# Side-chain replacements in a nanobody against a Tudor domain-containing protein

The target is a Tudor domain-containing protein from Rudanella, and the sequence used may represent a single domain of it. Its site combines strands around a tyrosine-rich patch, a short helical segment and an acidic C-terminal tail. The binder is a nanobody (VHH) of 112 residues.

Target sequence: MRQAITRDQLFEGAVVLYDGQERYTAIVQSVGKEQVCLLDIYGFCEERSTYSELRPCAISHYTLCRLGFRETEPLSTCYTMVLQTGRRPVSLYRKDRVWVLQIEANVVYVESLHQLQLVIWSLTGVMLKPMPAQPELEDDLINY

Starting nanobody: EVQLVESGGGLVQAGGSLRLSCVASGITLSRKALAWYRQPPGNERDWVATIDNTKTYYADSVKGRFTVSRDNAKNTLYLQMNSLEPEDTATYYCWDEYREIWGQGTLVTVSS

Backbone model:
């Protein structure tokens, strides 16, 4: 079982894994003293959870794309984006079973999506939030 | 109980084709992001392909050769692998992005 997330690690927009009565990837809507309000990453299921029911969300191709990263190397070894403010490039790559974040001269290891969001915010002042999910219906203009 | 079970792996000659299946039980796979990853011997798991609703995405190393698809009626994710090369040898895993659930994997060996 992965370590639970402490309150000081959470913020509005954090992507976490809810592992309570159900299990799913969620976005933190608000952080309270005892409870956290969640919305699943697709925007359908709301939940009020305790901190003990939250787990770090894995860094994966999909979750990185939801934050605005794009793969730039074959075999999912390197992802990049350019922050909208300041036009600063951000690189994230996998090395020896860890994720390595690089922003200019800063090199930081990250293990989860909310940690990635926190580190980028700490270094740059930009809080990455998930982009909207793809439509549930087929994205096909002929459906008109 | 929620499970993902891959099948369809095996030994195949270079240039051949293989179709992998990932059947879910205890959950519905429809309309959520699902992915295939592969782990070559002695290496890390690498992303192969993702289907998010009807849109598909591929790692550059498999574009044009692999096709990911989903059959919602059968609650099954597929990976069609064509023009296989020895470098495609790996254990292939399906991944439910929404719930962070891995299958147990199916071994694909491509011989020269």
């Amino acid at each position: 079982m992965r370590q639970a997330i402490t309150r000081d690690q959470l913020f509005e927009g954090a992507v976490v894994l809810y592992d309570g009565q159900e299990r799913y990837t969620a976005i933190v809507q608000s952080v309270g003293k005892e409870q956290v309000c969640l919305l699943d990453i697709y925007g359908f299921c709301e939940e009020r959870s305790t901190y003990s029911e939250l787990r770090p969300c894995a860094i994966s191709h999909y979750t990185l794309c939801r934050l605005g990263f794009r793969e730039t190397e074959p075999l999912s070894t390197c992802y990049t984006m350019v922050l909208q403010t300041g036009r600063r490039p951000v690189s994230l790559y996998r090395k020896d079973r860890v994720w390595v974040l690089q922003i200019e001269a800063n090199v930081v290891y990250v293990e989860s999506l909310h940690q990635l969001q926190l580190v980028i915010w700490s270094l740059t002042g930009v809080m990455l939030k998930p982009m909207p999910a793809q439509p549930e219906l087929e994205d096909d203009l002929i459906n008109y | 109980e929620v499970q993902l079970v891959e099948s369809g792996g095996g030994l195949v000659q270079a240039g051949g084709s293989l179709r992998l299946s990932c059947v879910a039980s205890g959950i519905t796979l429809s309309r959520k992001a699902l992915a295939w990853y592969r782990q070559p011997p002695g290496n890390e798991r690498d992303w192969v392909a993702t289907i998010d609703n009807t849109k598909t995405y591929y790692a550059d190393s498999v574009k044009g050769r692999f096709t990911v698809s989903r059959d919602n009626a059968k609650n099954t994710l597929y990976l069609q692998m064509n023009s296989l090369e020895p470098e495609d040898t790996a254990t292939y895993y399906c991944w439910d992005e929404y719930r962070e659930i891995w299958g147990q994997g199916t071994l694909v060996t491509v011989s020269s």

Numbering is sequential along each chain and follows no antibody scheme. All structures and effects on binding are computed predictions, not measurements.

Initially, the nanobody's CDR3 lies along target residues Arg23 to Thr25, CDR1 meets target Tyr42, and the framework reaches target His61 and Arg94. Each design is built on and compared with the template, the best design so far. Replaced residues always belong to the nanobody, and their contact partners to the target.

## p.Ala33Ser and p.Glu97Lys

In CDR1, Ala33 hydrogen-bonds to Tyr42 through its backbone and packs against Tyr62. In CDR3, Glu97 also packs against Tyr62, bonds to Ser60 and makes a backbone hydrogen bond to Thr25.

Predicted affinity decreases sharply, and no reliable pose emerges. Lysine cannot accept a hydrogen bond as a carboxylate does, a plausible cause, although the serine may contribute.

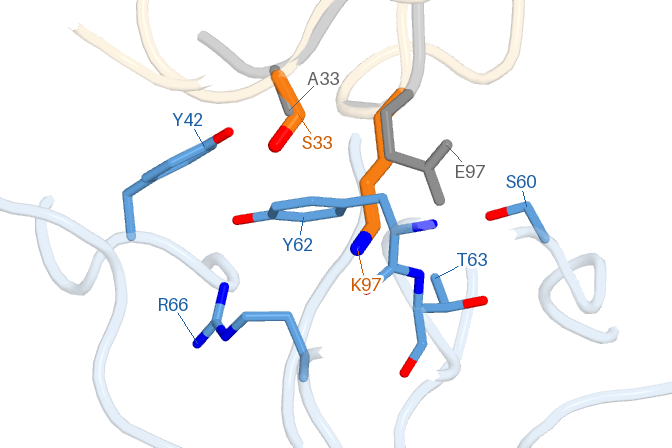
Replacements p.Ala33Ser and p.Glu97Lys overlaid on the template's pose, with old side chains gray, new ones orange and target residues, including Tyr42, Ser60 and Tyr62, blue. The close-ups each come from a single predicted structure, whose polar contacts are dashed; only those that persist from model to model count as bonds in the text.

## p.Asp52Trp and p.Glu97Asn

Asp52, in CDR2, only grazes Tyr42, Tyr62 and Gln134, while Glu97 bonds to Ser60.

This design is a far poorer predicted binder, with no dependable placement. Asparagine is polar but shorter than glutamate and may fall short of Ser60; the bulky tryptophan could also crowd the tyrosines.

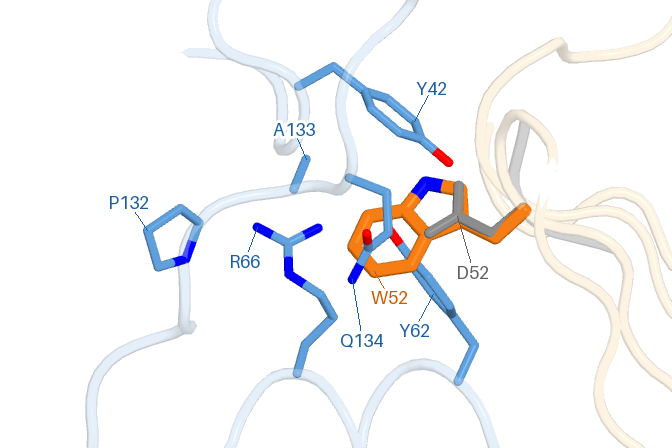
Replacement p.Asp52Trp overlaid on the template's pose, near target Tyr42, Tyr62 and Gln134.

## p.Ala59Gly and p.Glu100Trp

Ala59, in CDR2, lightly brushes Glu71. Glu100, in CDR3, forms a salt bridge with Arg2, packs against Leu17 and Ala58, and hydrogen-bonds to Arg23 through its own backbone and to the backbone of Ala58.

Predicted binding is greatly reduced, and the pose becomes uncertain. With so little contact at position 59, the likelier cause is an indole too large for the space beside Leu17.

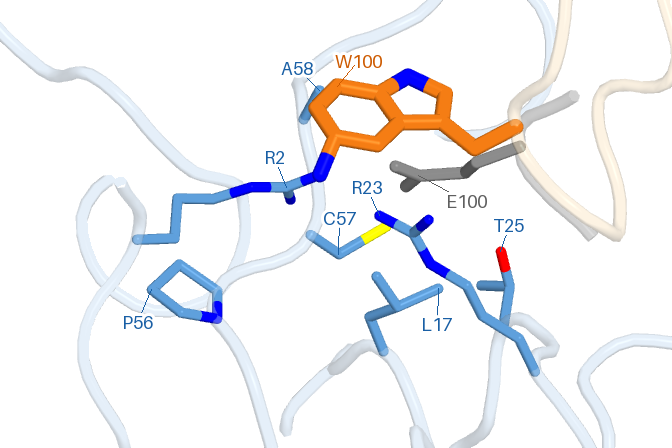
Replacement p.Glu100Trp among target Arg2, Leu17, Arg23 and Ala58.

## p.Lys32Leu and p.Asn53Asp

Lys32, in CDR1, packs against Tyr42. Asn53, in CDR2, skims the tail from Pro135 to Leu137.

Predicted affinity decreases. Leu32 still meets Tyr42, but the nanobody shifts and Asp53 ends up loosely beside His61. Nanobody Ala33 loses its bond to Tyr42, and nanobody Glu44 its links to Arg94 and Arg97. Repulsion between the new aspartate and the acidic tail may drive the movement.

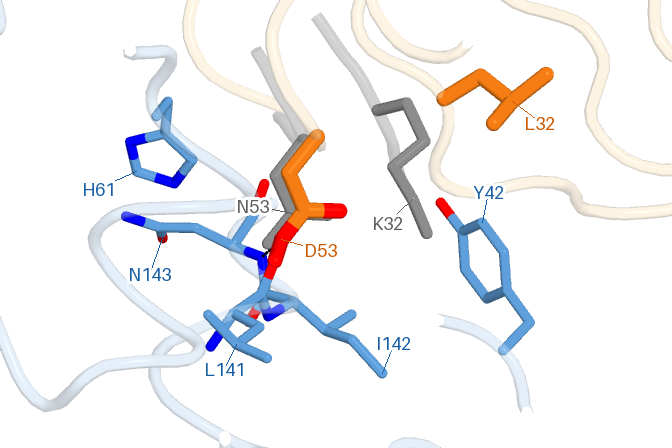
Replacements p.Lys32Leu and p.Asn53Asp near target Tyr42 and His61, with the template overlaid on the variant's pose.

## p.Tyr98Phe and p.Arg99Met

Tyr98, in CDR3, nestles among Tyr24, Asp40, Ile41 and Tyr42, hydrogen-bonds to Asp40 and pairs its backbone with Thr25. The backbone of Arg99 bonds to Arg23.

The result is a much poorer predicted binder without a trustworthy pose. Phenylalanine keeps the ring but lacks the hydroxyl, suggesting that the Asp40 bond matters, though the methionine may share responsibility.

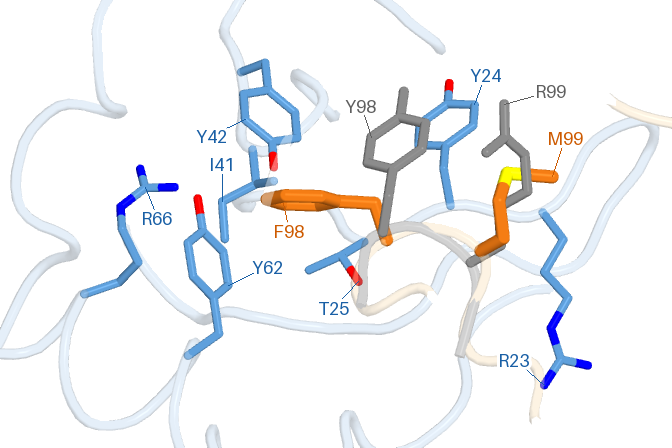
Replacements p.Tyr98Phe and p.Arg99Met overlaid on the template's pose, beside target Arg23, Tyr24, Thr25 and Tyr42.

## p.Asn53Tyr and p.Glu100Lys

Asn53 sits at the edge of the tail, and Glu100 bridges to Arg2 while resting on Leu17 and Ala58.

Predicted affinity decreases steeply, leaving no well-defined complex. Lysine would bring positive charge near Arg2 and Arg23, which is probably unfavorable. The tyrosine's effect cannot be separated from this.

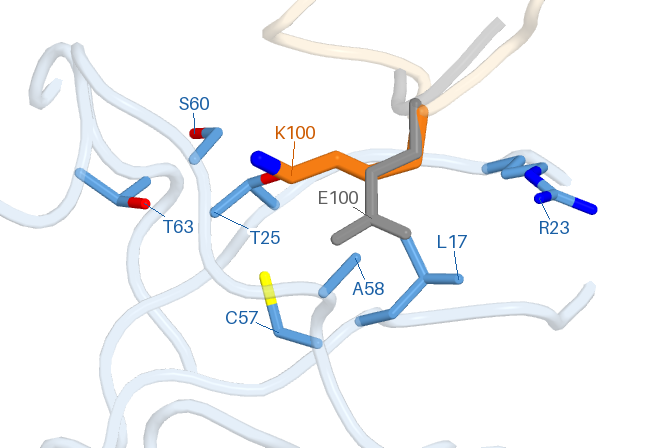
Replacement p.Glu100Lys with target Leu17, Arg23 and Ala58.

## p.Tyr98Trp and p.Glu100Arg

Both replacements fall in CDR3, where Tyr98 bonds to Asp40 and Glu100 to the Ala58 backbone.

Predicted binding is strongly reduced, and the nanobody finds no convincing position. Both new side chains are larger, and either could prise the loop away from the target strand.

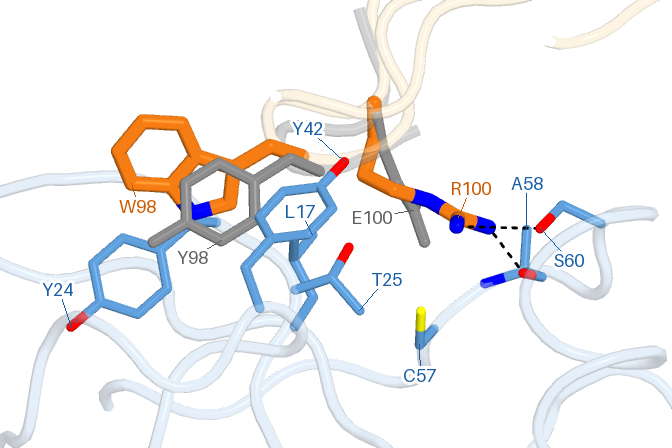
Replacements p.Tyr98Trp and p.Glu100Arg amid target Leu17, Tyr24, Tyr42 and Ala58.

## p.Asn53Arg and p.Thr54Ser

Asn53 has only glancing contact with the tail, and its CDR2 neighbor Thr54 has no consistent partner.

This design is a better predicted binder and becomes the template. Arg53 packs against Tyr42, hydrogen-bonds to the Gln134 backbone and forms a salt bridge with Asp140, while Ser54 bonds to Glu136. A long cation and a small hydroxyl seem well matched to the acidic tail, and either may account for the gain.

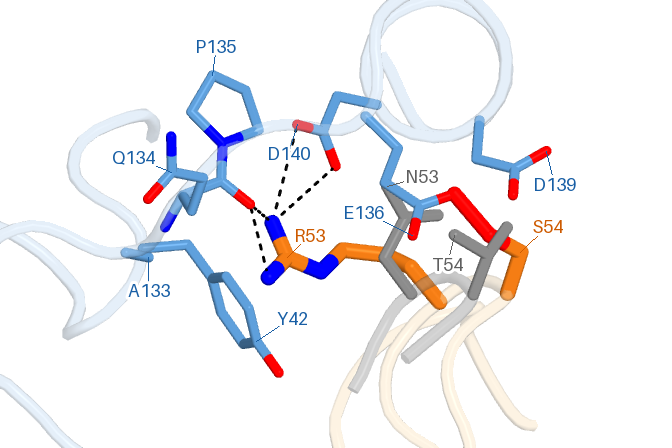
Replacements p.Asn53Arg and p.Thr54Ser with target Tyr42, Gln134, Glu136 and Asp140.

## p.Arg31Lys and p.Ala59Phe

In this template, Arg31 of CDR1 packs against Asn143, and Ala59 makes no lasting contact.

Predicted affinity increases, so both replacements are carried forward. Lys31 scarcely reaches Asn143, whereas Phe59 lies against Glu71, Pro74, Leu75 and Ser76. Burial of the ring on this partly nonpolar loop is a possible explanation, but neither replacement is tested alone.

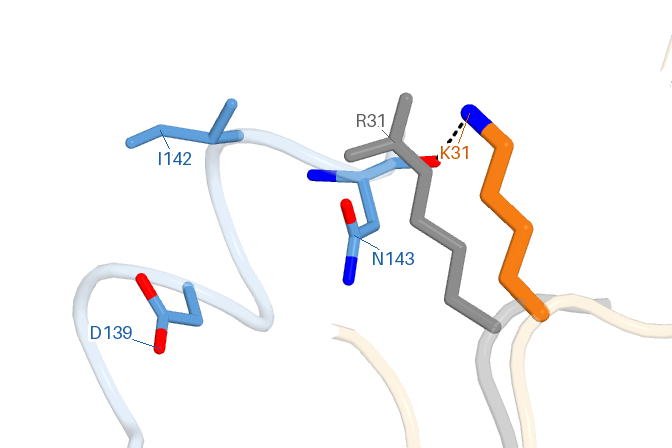
Replacement p.Arg31Lys near target Asp139, Ile142 and Asn143.

## p.Ser54His and p.Glu97Arg

Ser54 now hydrogen-bonds to Asp139, and Glu97 retains its contacts with Thr25, Ser60 and Tyr62.

Predicted binding is severely reduced, with no credible pose. Arginine, like lysine, puts a long cationic donor where an acceptor stood, which probably suits Ser60 poorly. Histidine may also fit the tail less well than serine.

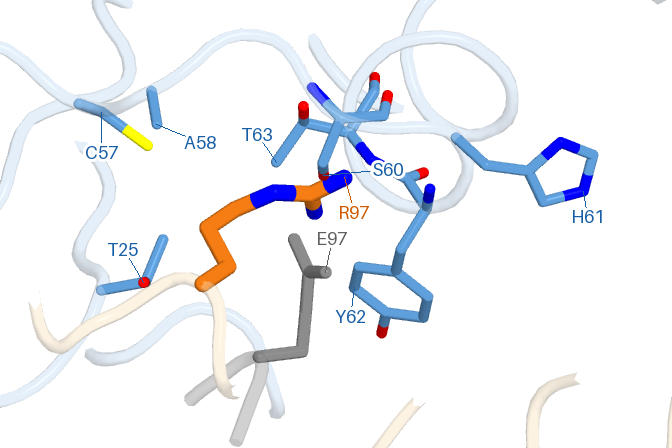
Replacement p.Glu97Arg overlaid on the template's pose, beside target Thr25, Ser60 and Tyr62.

## p.Tyr98His and p.Arg99Lys

Tyr98 fills the patch around Tyr24 and Asp40, and Arg99 holds Arg23 by a backbone hydrogen bond.

A large decrease in predicted affinity follows, and the binding mode is unresolved. The smaller imidazole probably cannot both cover the patch and reach Asp40, though the lysine is not necessarily harmless.

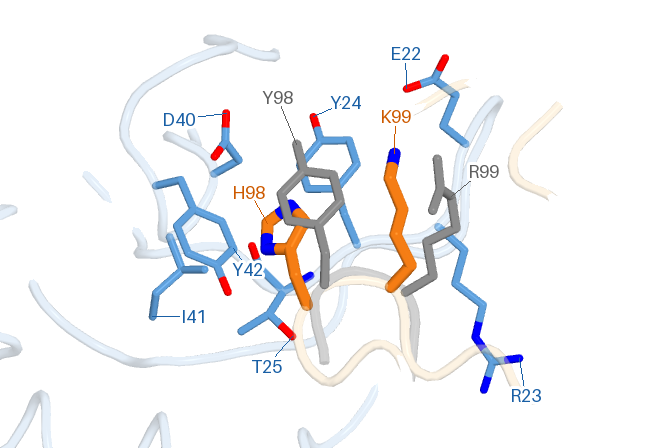
Replacements p.Tyr98His and p.Arg99Lys with target Arg23, Tyr24, Asp40 and Tyr42.

## p.Phe59Leu and p.Glu97Leu

Phe59 rests on the loop around Pro74, while Glu97 packs against Tyr62 and bonds to Ser60.

The design is a far poorer predicted binder and cannot be placed with confidence. Leucine at 97 offers packing but no side-chain hydrogen bond, probably a greater loss than the ring at 59.

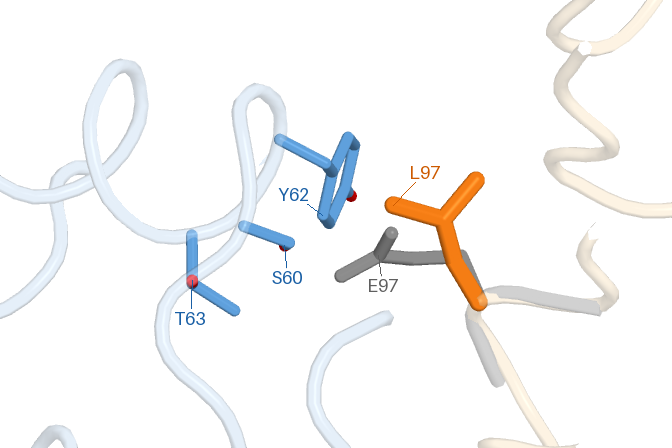
Replacement p.Glu97Leu overlaid on the template's pose, near target Ser60, Tyr62 and Thr63.

## p.Tyr57Phe and p.Arg99Lys

Tyr57, in CDR2, has no persistent partner in this template, and Arg99 bonds to Arg23 through its backbone.

Although both replacements are conservative, predicted affinity decreases greatly and no reliable pose remains. The contacts do not explain this, since lysine can make the same backbone bond.

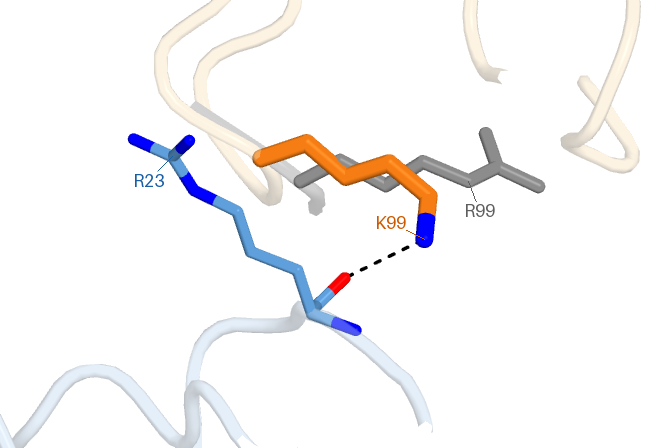
Replacement p.Arg99Lys beside target Arg23.

## p.Phe59Ala and p.Glu100Gln

Phe59 covers Glu71 and Pro74 to Ser76. Glu100 bridges to Arg2, packs against Leu17, Cys57 and Ala58, and hydrogen-bonds to Arg23 and Ala58.

Predicted binding is improved, and this design is the new template. The restored Ala59 gives up the loop contacts, and Gln100 keeps everything except the salt bridge. Elsewhere, nanobody Tyr57 gains packing on Tyr144, and nanobody Asp46 meets Thr77 while approaching the like-charged Glu71.

Neither the ring nor the salt bridge is therefore essential. Glutamine preserves glutamate's shape and can donate a hydrogen bond to a backbone carbonyl, which may suit Ala58, although its contribution is not isolated.

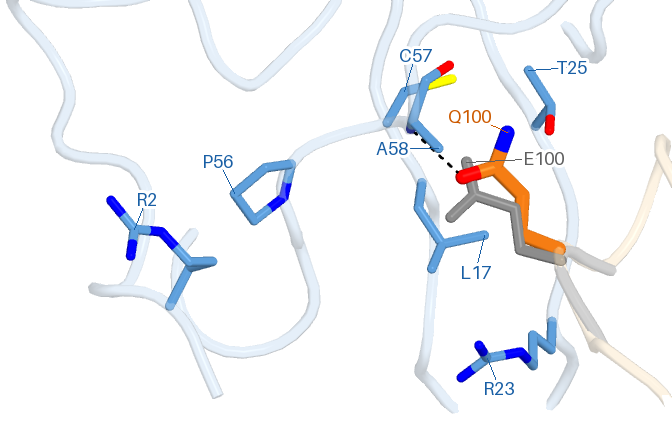
Replacement p.Glu100Gln among target Arg2, Leu17, Arg23, Cys57 and Ala58.

## p.Tyr57Leu and p.Trp95Val

Tyr57 now hydrogen-bonds to Asp140 and packs against Asp140, Asn143 and Tyr144. Trp95, in CDR3, rests on Ala58.

Predicted affinity decreases substantially. The nanobody moves, placing Leu57 against Arg48 and Ser49, leaving Val95 without a regular partner and parting nanobody Glu44 from Arg94 and Arg97. The smaller aliphatic side chains presumably cannot replace the aromatic surfaces or the tyrosine hydroxyl.

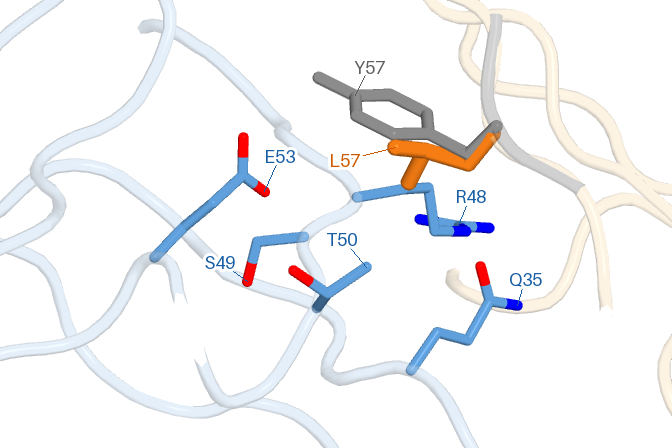
Replacement p.Tyr57Leu near target Arg48 and Ser49, with the template overlaid on the variant's pose.

## p.Arg53Lys and p.Tyr57Arg

Arg53 packs against Tyr42 and Glu136 and bonds to the Gln134 backbone, while Tyr57 holds the end of the tail.

This is a much poorer predicted binder. In a shifted pose, Lys53 lies against Glu136 and Asp139, Arg57 merely brushes His61, and nanobody Lys32 leaves Phe44. Positive charge alone seems insufficient for the tail; the flat guanidinium and phenol groups may supply packing that their replacements do not reproduce.

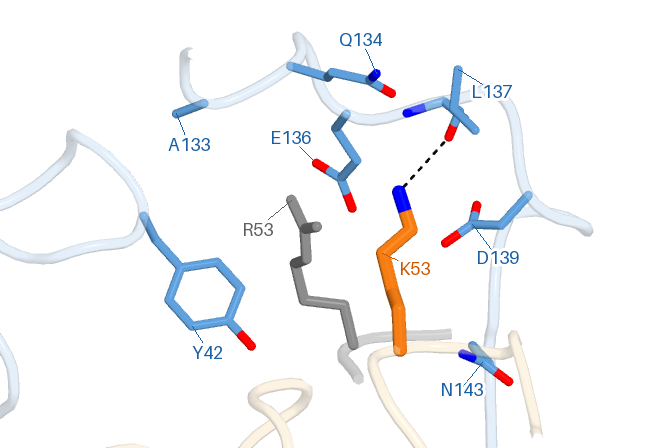
Replacement p.Arg53Lys with target Tyr42, Gln134, Glu136 and Asp139.

## p.Lys55Thr and p.Gln100Asn

Lys55, in CDR2, bonds to the backbones of Pro135, Glu136 and Glu138 and forms a salt bridge with Asp140. Gln100 packs against Leu17, Cys57 and Ala58 and bonds to Arg23 and Ala58.

Predicted binding is heavily reduced. The pose changes, Thr55 loses hold of the tail, and Asn100 retains only Leu17. Both side chains are probably too short, and threonine also lacks the charge.

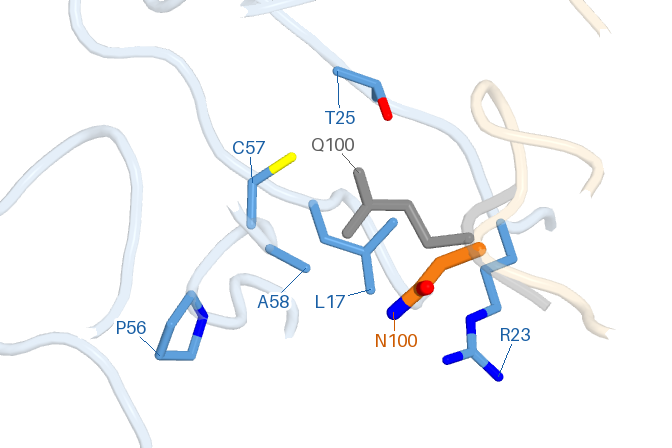
Replacement p.Gln100Asn among target Leu17, Arg23, Cys57 and Ala58.

## p.Glu97Ala and p.Ile101Val

Glu97 engages Thr25, Ser60 and Tyr62, whereas Ile101, also in CDR3, just grazes Arg23.

Predicted affinity decreases drastically, and the pose is indeterminate. Removing the carboxylate and most of the packing on Tyr62 is a likelier cause than trimming a peripheral isoleucine.

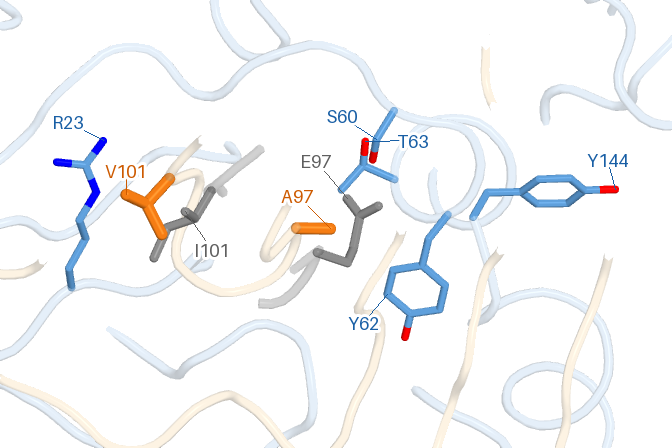
Replacements p.Glu97Ala and p.Ile101Val with target Arg23, Ser60 and Tyr62.

## The resulting complex

The best design overall carries p.Arg31Lys, p.Asn53Arg, p.Thr54Ser and p.Glu100Gln, with position 59 back to alanine. It is a far better predicted binder than the starting nanobody, and its interface is modelled with confidence.

Final nanobody: EVQLVESGGGLVQAGGSLRLSCVASGITLSKKALAWYRQPPGNERDWVATIDRSKTYYADSVKGRFTVSRDNAKNTLYLQMNSLEPEDTATYYCWDEYRQIWGQGTLVTVSS

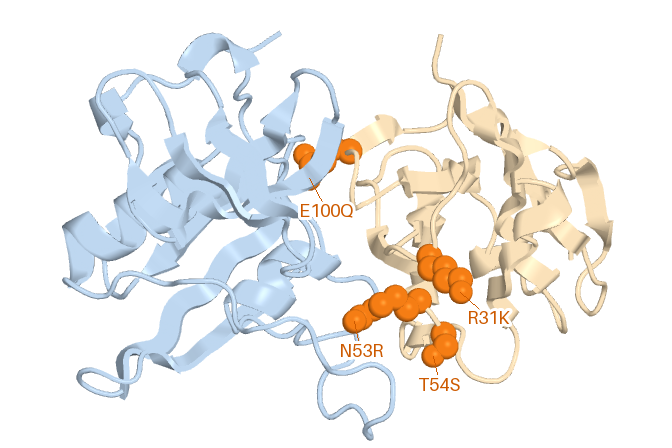
The whole final complex, with the target pale blue, the nanobody pale orange and side chains that differ from the start as orange spheres.

## What the target asks of a binder

Because replacements come in pairs, individual preferences remain inferences. In CDR3, the predictions favor keeping Glu97 against target Ser60 and Tyr62, Tyr98 with its hydroxyl at target Asp40, and Arg99 beside target Arg23. Every design altering any of these is a far poorer predicted binder. Position 100 appears to need the length and polar tip of glutamine or glutamate near target Leu17 and Ala58.

In CDR2, the predictions favor side chains that both pack against the acidic tail and donate hydrogen bonds to it: Arg53, a small Ser54, Lys55 and Tyr57. Nanobody Lys32 and Ala33 at target Tyr42, Trp95 at target Ala58, and framework Tyr37, Glu44 and Trp47 around target His61 and Arg94 complete the core of the interface. Position 59 accepts alanine or phenylalanine.

The predictions argue against an acid at 53, shorter side chains at 55, loss of the tyrosine at 57, and bulky, cationic or shortened residues at 100. Even conservative replacements at 98 and 99 are best avoided.